Interviewer: The target is a phosphate transport regulator: MAKFSIIPKEEKFFDLIEVSAANMVKAAEALKDLVENWGEIHEKVLKIVELEHAGDSVTHQIIAMLHRSFVTPFDREDIALLAHSMDDVVDFIHSAADYMLLYKVGQPGGRVRELAGIILEATKEVAAAAPKLRQKAGLKQLLEHCIEINRLENLADQAYRSALVELFEEYDMVDIIKWREIYDSMESATDRCEDVANVFEGVALKNA

The starting nanobody, numbered sequentially along its chain, is: EVQLVESGGGLVQAGGSLRLSCVASGIILSSRDIAWYRQPPGNERDWVATINRDLLGYADSVKGRFTVSRDNAKNTLYLQMNSLEPEDTATYYCWDKNSDIWGQGTLVTVSS

Here is the predicted structure of the unmutated complex.
């Protein structure tokens, strides 16, 4: 069956953004699975590596499309920033998982699982927000998603700070160094989700 | 200065095999996240395969047919491509993620 349709260029940008956001959710789900179902660590980290490179591919496609398009659905700078920020979320998810494998850490504690859950919820909010970009009437709902993403980032910051305190009180020096890097990467993932929200907010305000 | 040079491309009939090489200089491949990408005629570059230390990752479209390997003594990455299909026709590139440096590419054409 050979069914082909011409997809308008404007819709293609939105389609790719939504694909990138969906991939980000998959990466967060894989991280949560890794830390909650500790085992088969090599295979689970490999899944995250594959998702990170799939995300890189989508990002390259968005940027290539920007270079060859005369007209874009909203500011070129915002499209580029959105694509790179979503890619960064997945990069930090991958870094956290990679450090767990590289450093041969033991079973992740409750704070690691808590942070993985918040990352997943934040990525789900980004993925729910992304379709609102193509709808003029959806720009108000976009701002509501941004508020929730900011709340989730604040929760992650609180969990991160508590995790660092517990780490310095309860672990030896080698484990502190290992887990500090992992926590830093996880918190950075939520920071990048907040960056995505800031781009969404900018797009909503510019096009209101 | 990082340089990546691909070779081994050519014309092959469907069902055939080819092995591509990517020779690196300016980096040590065993410490890097290096990927194979391909660009079909008139299309975007698509991720094919990755080697990240000991982790070997593959796109779904090539799993079971393509194999990535590395020769550390020659600082060379290989892509063994088996059971080639016309849809595998593309220019193949290696890419070092850390430096964002691409090779020049090597053309693979799979005829029916």
């Amino acid at each position: 069956m050979a069914k082909f349709s011409i997809i308008p260029k404007e819709e293609k940008f939105f389609d790719l953004i939504e694909v990138s956001a969906a991939n980000m959710v998959k990466a967060a789900e894989a991280l949560k699975d890794l830390v909650e179902n500790w085992g088969e660590i090599h295979e689970k980290v490999l899944k995250i590596v594959e998702l990170e490179h799939a995300g890189d591919s989508v990002t390259h496609q968005i940027i290539a499309m920007l270079h060859r398009s005369f007209v874009t659905p909203f500011d070129r700078e915002d499209i580029a920033l959105l694509a790179h920020s979503m890619d960064d979320v997945v990069d930090f998810i991958h870094s956290a998982a990679d450090y767990m494998l590289l450093y041969k850490v033991g079973q992740p504690g409750g704070r690691v699982r808590e942070l993985a859950g918040i990352i997943l919820e934040a990525t789900k909010e980004v993925a729910a927000a992304a379709p609102k970009l193509r709808q003029k009437a959806g720009l108000k709902q976009l701002l509501e998603h941004c508020i929730e993403i900011n709340r989730l980032e604040n929760l992650a910051d609180q969990a991160y700070r508590s995790a660092l305190v517990e780490l310095f009180e309860e672990y030896d020096m080698v484990d502190i160094i290992k887990w500090r890097e992992i926590y830093d990467s996880m918190e950075s993932a939520t920071d990048r989700c907040e960056d995505v929200a800031n781009v969404f907010e900018g797009v909503a305000l510019k096009n209101a | 200065e990082v340089q990546l040079v691909e070779s081994g491309g050519g014309l092959v009939q469907a069902g055939g095999s080819l092995r591509l090489s990517c020779v690196a200089s300016g980096i040590i491949l065993s410490s890097r996240d290096i990927a194979w990408y391909r660009q079909p005629p008139g299309n975007e570059r698509d991720w094919v395969a990755t080697i990240n230390r000991d982790l070997l990752g593959y796109a779904d479209s090539v799993k079971g047919r393509f194999t990535v390997s590395r020769d550390n003594a020659k600082n060379t990455l290989y892509l063994q491509m088996n059971s080639l299909e016309p849809e595998d026709t593309a220019t193949y590139y290696c890419w070092d993620k850390n430096s964002d440096i691409w090779g020049q590419g090597t053309l693979v054409t799979v005829s029916s």

Designer: Every structure and outcome here comes from prediction, and no affinity has been measured.

Interviewer: Does L55H, in the binder's CDR2, undermine what the starting template does well?

Designer: Yes, it undermines predicted binding. The leucine rests against the target's H42, L46 and L101, while the histidine variant has no reliable placement. A polar ring probably suits that largely greasy patch less well.

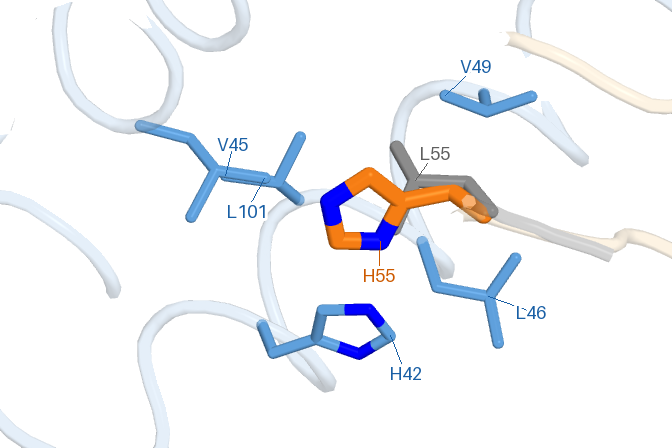
L55H laid onto the template's pose near target H42, L46 and L101, with the old side chain gray, the new one orange and target residues blue. Dashes in these pictures mark polar contacts in a single prediction; only those that persist from model to model count as bonds in the text.

Interviewer: What do A35N in CDR1 and Y58N in CDR2 do to affinity?

Designer: They reduce it, in the prediction. Binder A35 only grazes target H53, and binder Y58 hydrogen-bonds to target E50 through its backbone. With both changes the pose becomes uncertain, and either could be responsible.

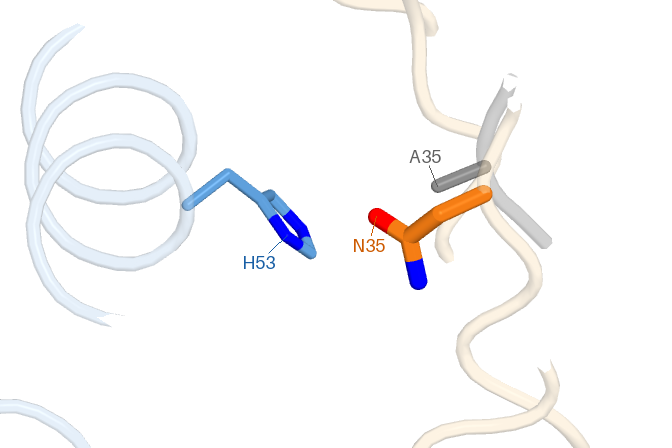
A35N beside target H53.

Interviewer: So if I introduce G57R in CDR2, does binding go down?

Designer: Yes, predicted binding drops. The glycine lies lightly against target L46 and E50. Arginine might seem a natural partner for that glutamate, but no dependable pose emerges. Perhaps the loop needs glycine's small size or flexibility.

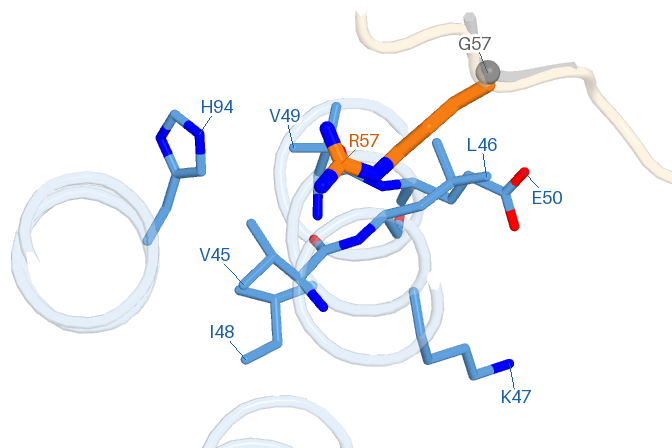
G57R laid onto the template's pose near target L46 and E50.

Interviewer: Does N52H, also in CDR2, undermine the template?

Designer: No, it builds on it, with a large predicted gain. The asparagine only brushes target V49 and H94, whereas histidine hydrogen-bonds to target D98. Two framework hydrogen bonds also appear, from binder Y37 to target H60 and from the backbone of binder W47 to target S57. The ring may help seat the whole binder. This becomes the template.

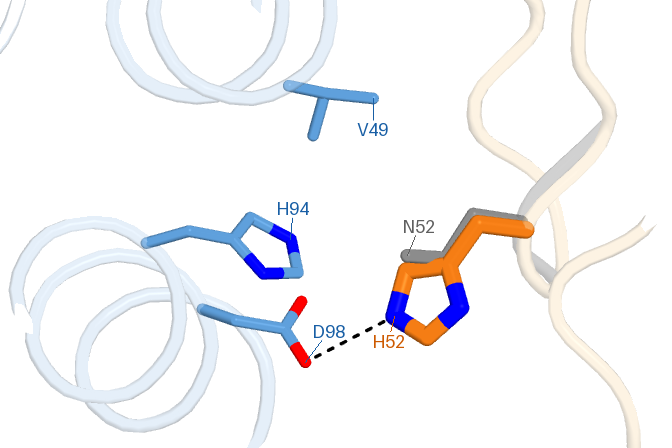
N52H among target V49, H94 and D98.

Interviewer: What does pairing T50N with Y58R in CDR2 do to affinity?

Designer: It raises predicted affinity, and both changes are carried forward. Like the threonine, binder N50 hydrogen-bonds to target H53 and sits against it. Binder R58 keeps the backbone bond to target E50, while binder H52 loses its bond to target D98. Those contacts don't explain the gain, and neither change can take the credit alone.

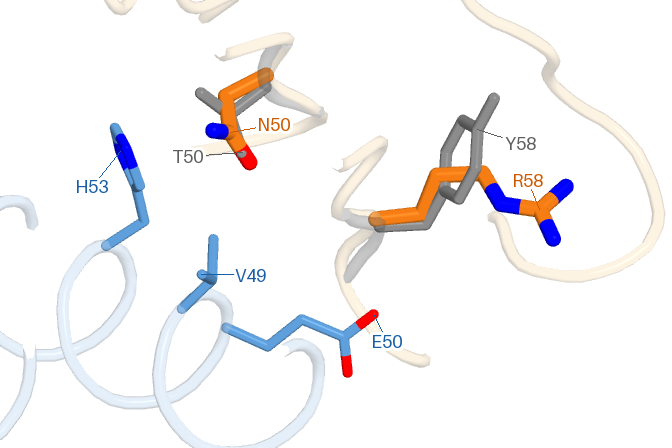
T50N and Y58R near target V49, E50 and H53.

Interviewer: If I introduce K97R in CDR3, does binding go down?

Designer: Yes, it drops in the model. Both lysine and arginine lie against target E52 and form salt bridges with target E52, D56 and D91. The partners are unchanged, so I can only infer that lysine's slimmer tip fits this acidic cluster better.

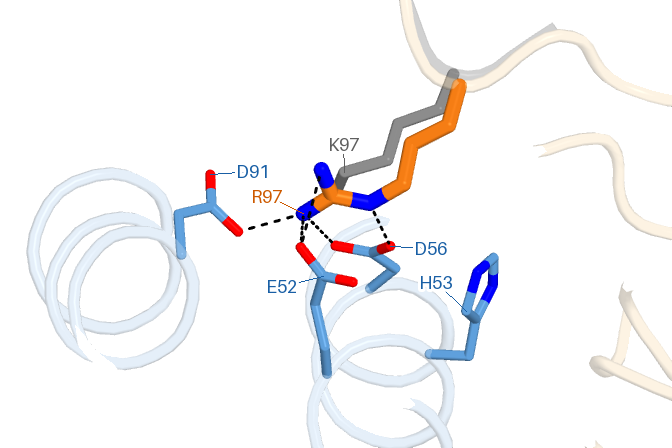
K97R beside target E52, D56 and D91.

Interviewer: Do L55K and L56I in CDR2 undermine the template?

Designer: Yes, predicted binding falls sharply, and the binder can't be placed with confidence. In the template, binder L55 nestles against target H42 and L101, and binder L56 skims target L46 and E50. A charge on the greasy patch is a plausible cause, though the isoleucine may contribute.

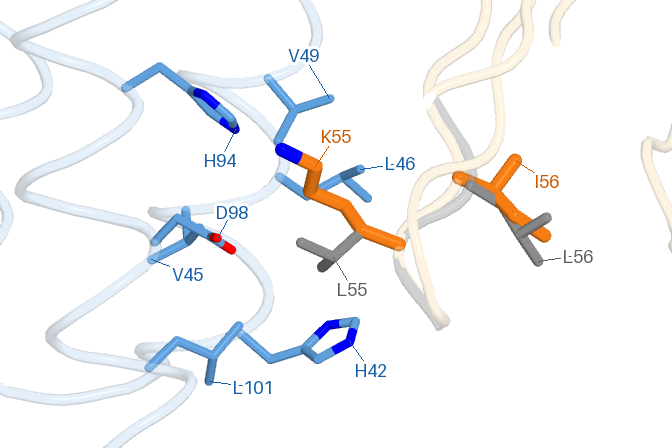
L55K and L56I laid onto the template's pose near target H42, L46 and L101.

Interviewer: Back in CDR3, what does K97H do to affinity?

Designer: It greatly reduces predicted affinity and leaves the pose unresolved. Histidine is shorter than lysine and mostly uncharged, so it is poorly equipped to replace the salt bridges to target E52, D56 and D91. Taken with the arginine result, this suggests both charge and shape matter.

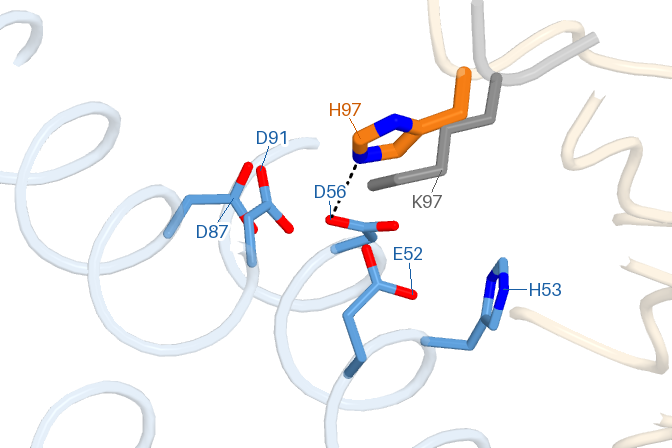
K97H near target E52, D56 and D91.

Interviewer: So if I introduce D33N in CDR1, does binding go down?

Designer: Yes, it is predicted to drop steeply, with no trustworthy pose. Binder D33 sits near target E52, a like charge, so neutralizing it sounds attractive. But it also hydrogen-bonds to target H53, and the carboxylate may be a better partner for that histidine than an amide is.

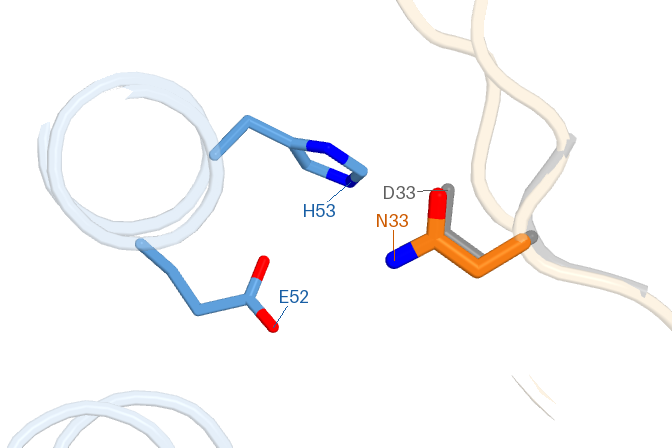
D33N laid onto the template's pose beside target E52 and H53.

Interviewer: Do D54E and G57V in CDR2 undermine the template?

Designer: Yes, they badly undermine modelled binding. Binder D54 has only glancing contact with target H42, as binder G57 does with target L46 and E50. The variant has no convincing placement. Valine could crowd the glycine's spot, as arginine might, but I can't separate that from the longer acid.

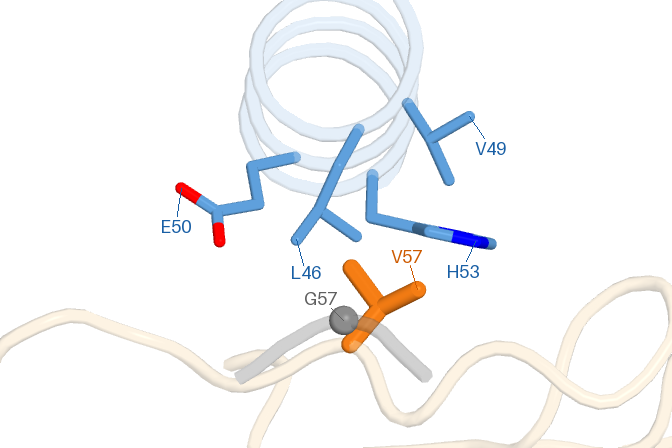
G57V near target L46, V49, E50 and H53.

Interviewer: What does D54N alone do to affinity?

Designer: It cuts predicted affinity heavily, and the pose is again uncertain. The aspartate's faint contact with target H42 doesn't account for that. Its charge and short reach may help shape the binder's loop.

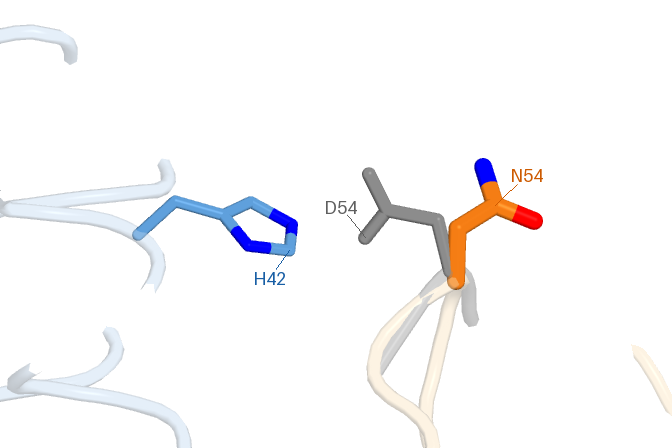
D54N beside target H42.

Interviewer: If I introduce L56H with G57A, does binding go down?

Designer: Yes, the predicted drop is large. Binder residue 56 still grazes target L46 but leaves target E50, and the new alanine adds a light touch on target V49. Binder H52 settles against that valine and regains its bond to target D98. However, binder R45 loses its backbone bond to target Q61, and binder W95 loses its packing against target D56. Local gains may come at the expense of the wider fit, through either change.

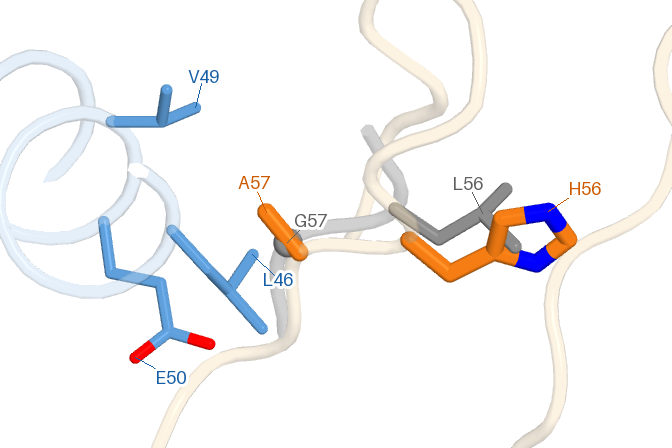
G57A and L56H near target L46, V49 and E50.

Interviewer: Do L55F in CDR2 and D100L in CDR3 undermine the template?

Designer: Yes, severely, by the prediction, which finds no reliable pose. Phenylalanine keeps the hydrophobic character of binder L55 but may be too bulky against target H42 and L101. Binder D100 only brushes target H60, yet losing its charge could matter too.

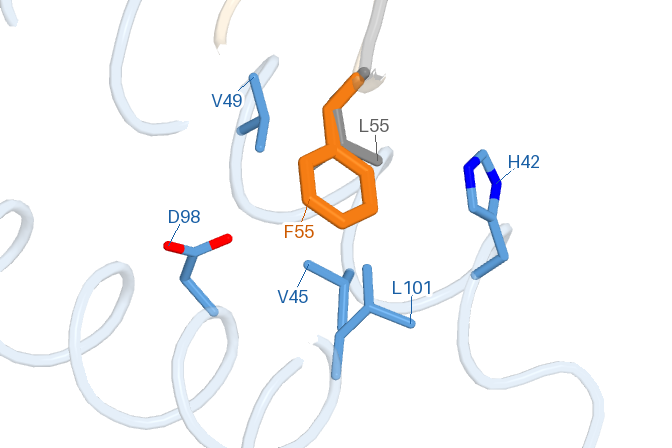
L55F laid onto the template's pose near target H42, V45 and L101.

Interviewer: What does A35L in CDR1 do to affinity?

Designer: It reduces predicted affinity a great deal, leaving the placement in doubt. The alanine just reaches target H53, which binder D33, W47 and N50 also contact. There is probably little room for a larger side chain, which would fit the earlier result involving asparagine.

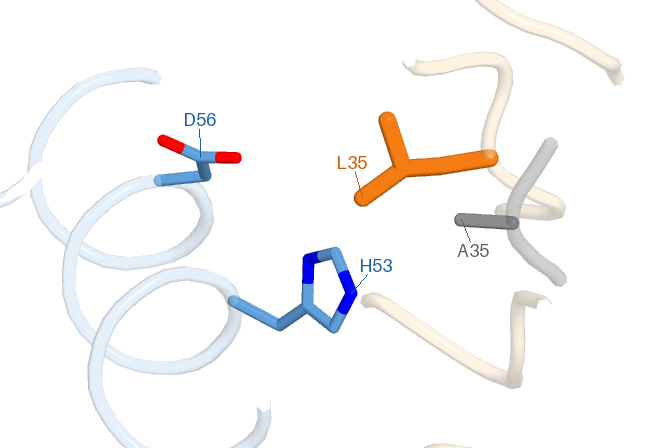
A35L near target H53 and D56.

Interviewer: So if I introduce L56A in CDR2, does binding go down?

Designer: No, predicted binding goes up, and this becomes the template. The leucine skims target L46 and E50, while alanine keeps only the light contact with L46. No new contact explains the gain. Shedding bulk that contributes little may let the loop settle.

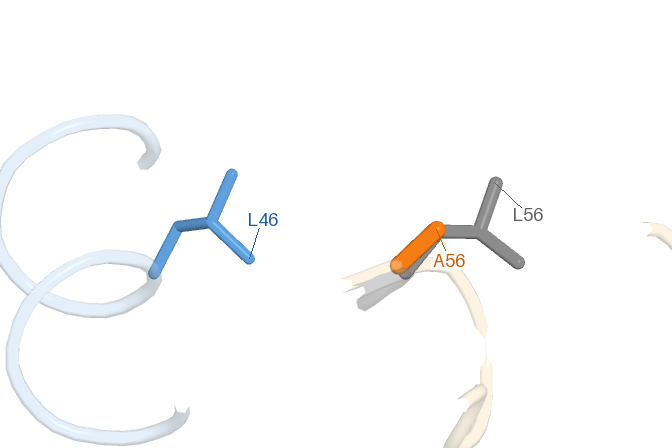
L56A beside target L46.

Interviewer: Do N50Q and R53H in CDR2 undermine that template?

Designer: Yes, predicted binding is far weaker, and no firm pose is found. Binder N50 hydrogen-bonds to target H53 and lies against it, and binder R53 forms a salt bridge with target D98. Glutamine may overreach the first partner and histidine would probably forfeit the second, but this step can't apportion the loss.

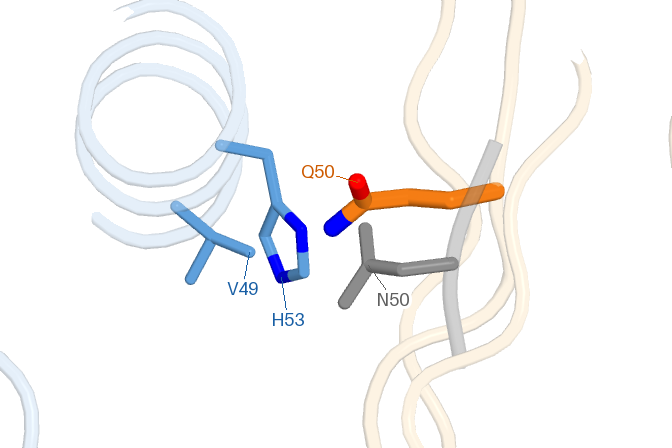
N50Q near target V49 and H53.

Interviewer: What does S99T in CDR3 do to affinity?

Designer: It leaves predicted affinity about the same. Neither serine nor threonine makes a lasting contact with the target, so the extra methyl group probably has little to affect. The template keeps serine.

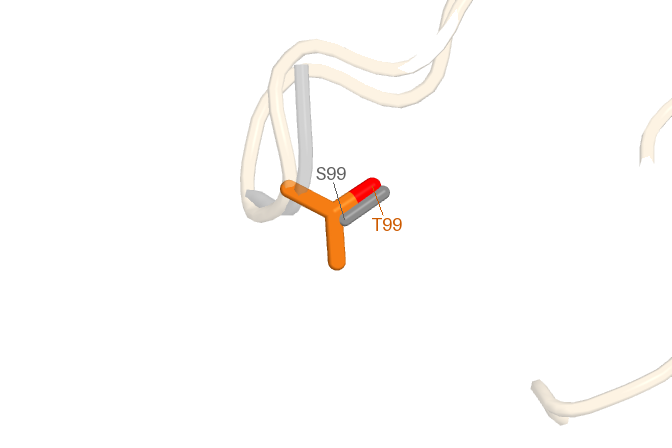
S99T, with no target residue close enough to be drawn.

Interviewer: Which design comes out best overall?

Designer: The one carrying T50N, N52H, L56A and Y58R, all in CDR2. It has a confidently modelled interface and far better predicted binding than the start.

Its sequence is: EVQLVESGGGLVQAGGSLRLSCVASGIILSSRDIAWYRQPPGNERDWVANIHRDLAGRADSVKGRFTVSRDNAKNTLYLQMNSLEPEDTATYYCWDKNSDIWGQGTLVTVSS

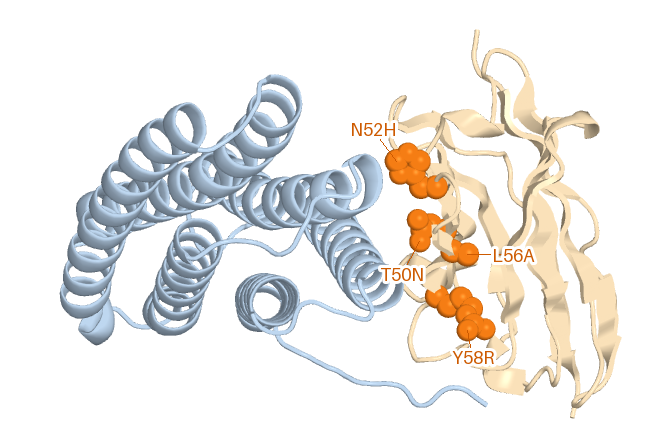
The whole final complex, with the target pale blue, the binder pale orange and the side chains that differ from the start as orange spheres.

Interviewer: What does this target want from a binder?

Designer: The predictions favor lysine at binder position 97 for the target's acidic E52, D56 and D91, and leucine at 55 for the patch of target H42, L46 and L101. Around target H53 they favor short polar partners, binder D33 and N50, with a small alanine at 35. In CDR2, histidine at 52 and alanine at 56 each help on their own. The best design also keeps binder R53 paired with target D98, and has R58 bonded through its backbone to target E50.

The framework carries much of the remaining modelled interface. Binder Y37 and W102, joined by W95 from CDR3, gather at target H60. Binder W47 lies against target E50 and H53, binder D46 and the W47 backbone bond to target S57, the binder R45 backbone bonds to target Q61, and binder E44 pairs with target R68.

The predictions argue against enlarging binder A35 or G57, making L55 polar, neutralizing D33 or D54, or swapping K97 even for arginine. A residue that hardly contacts the target can still matter, so light contact is no guarantee of room for change.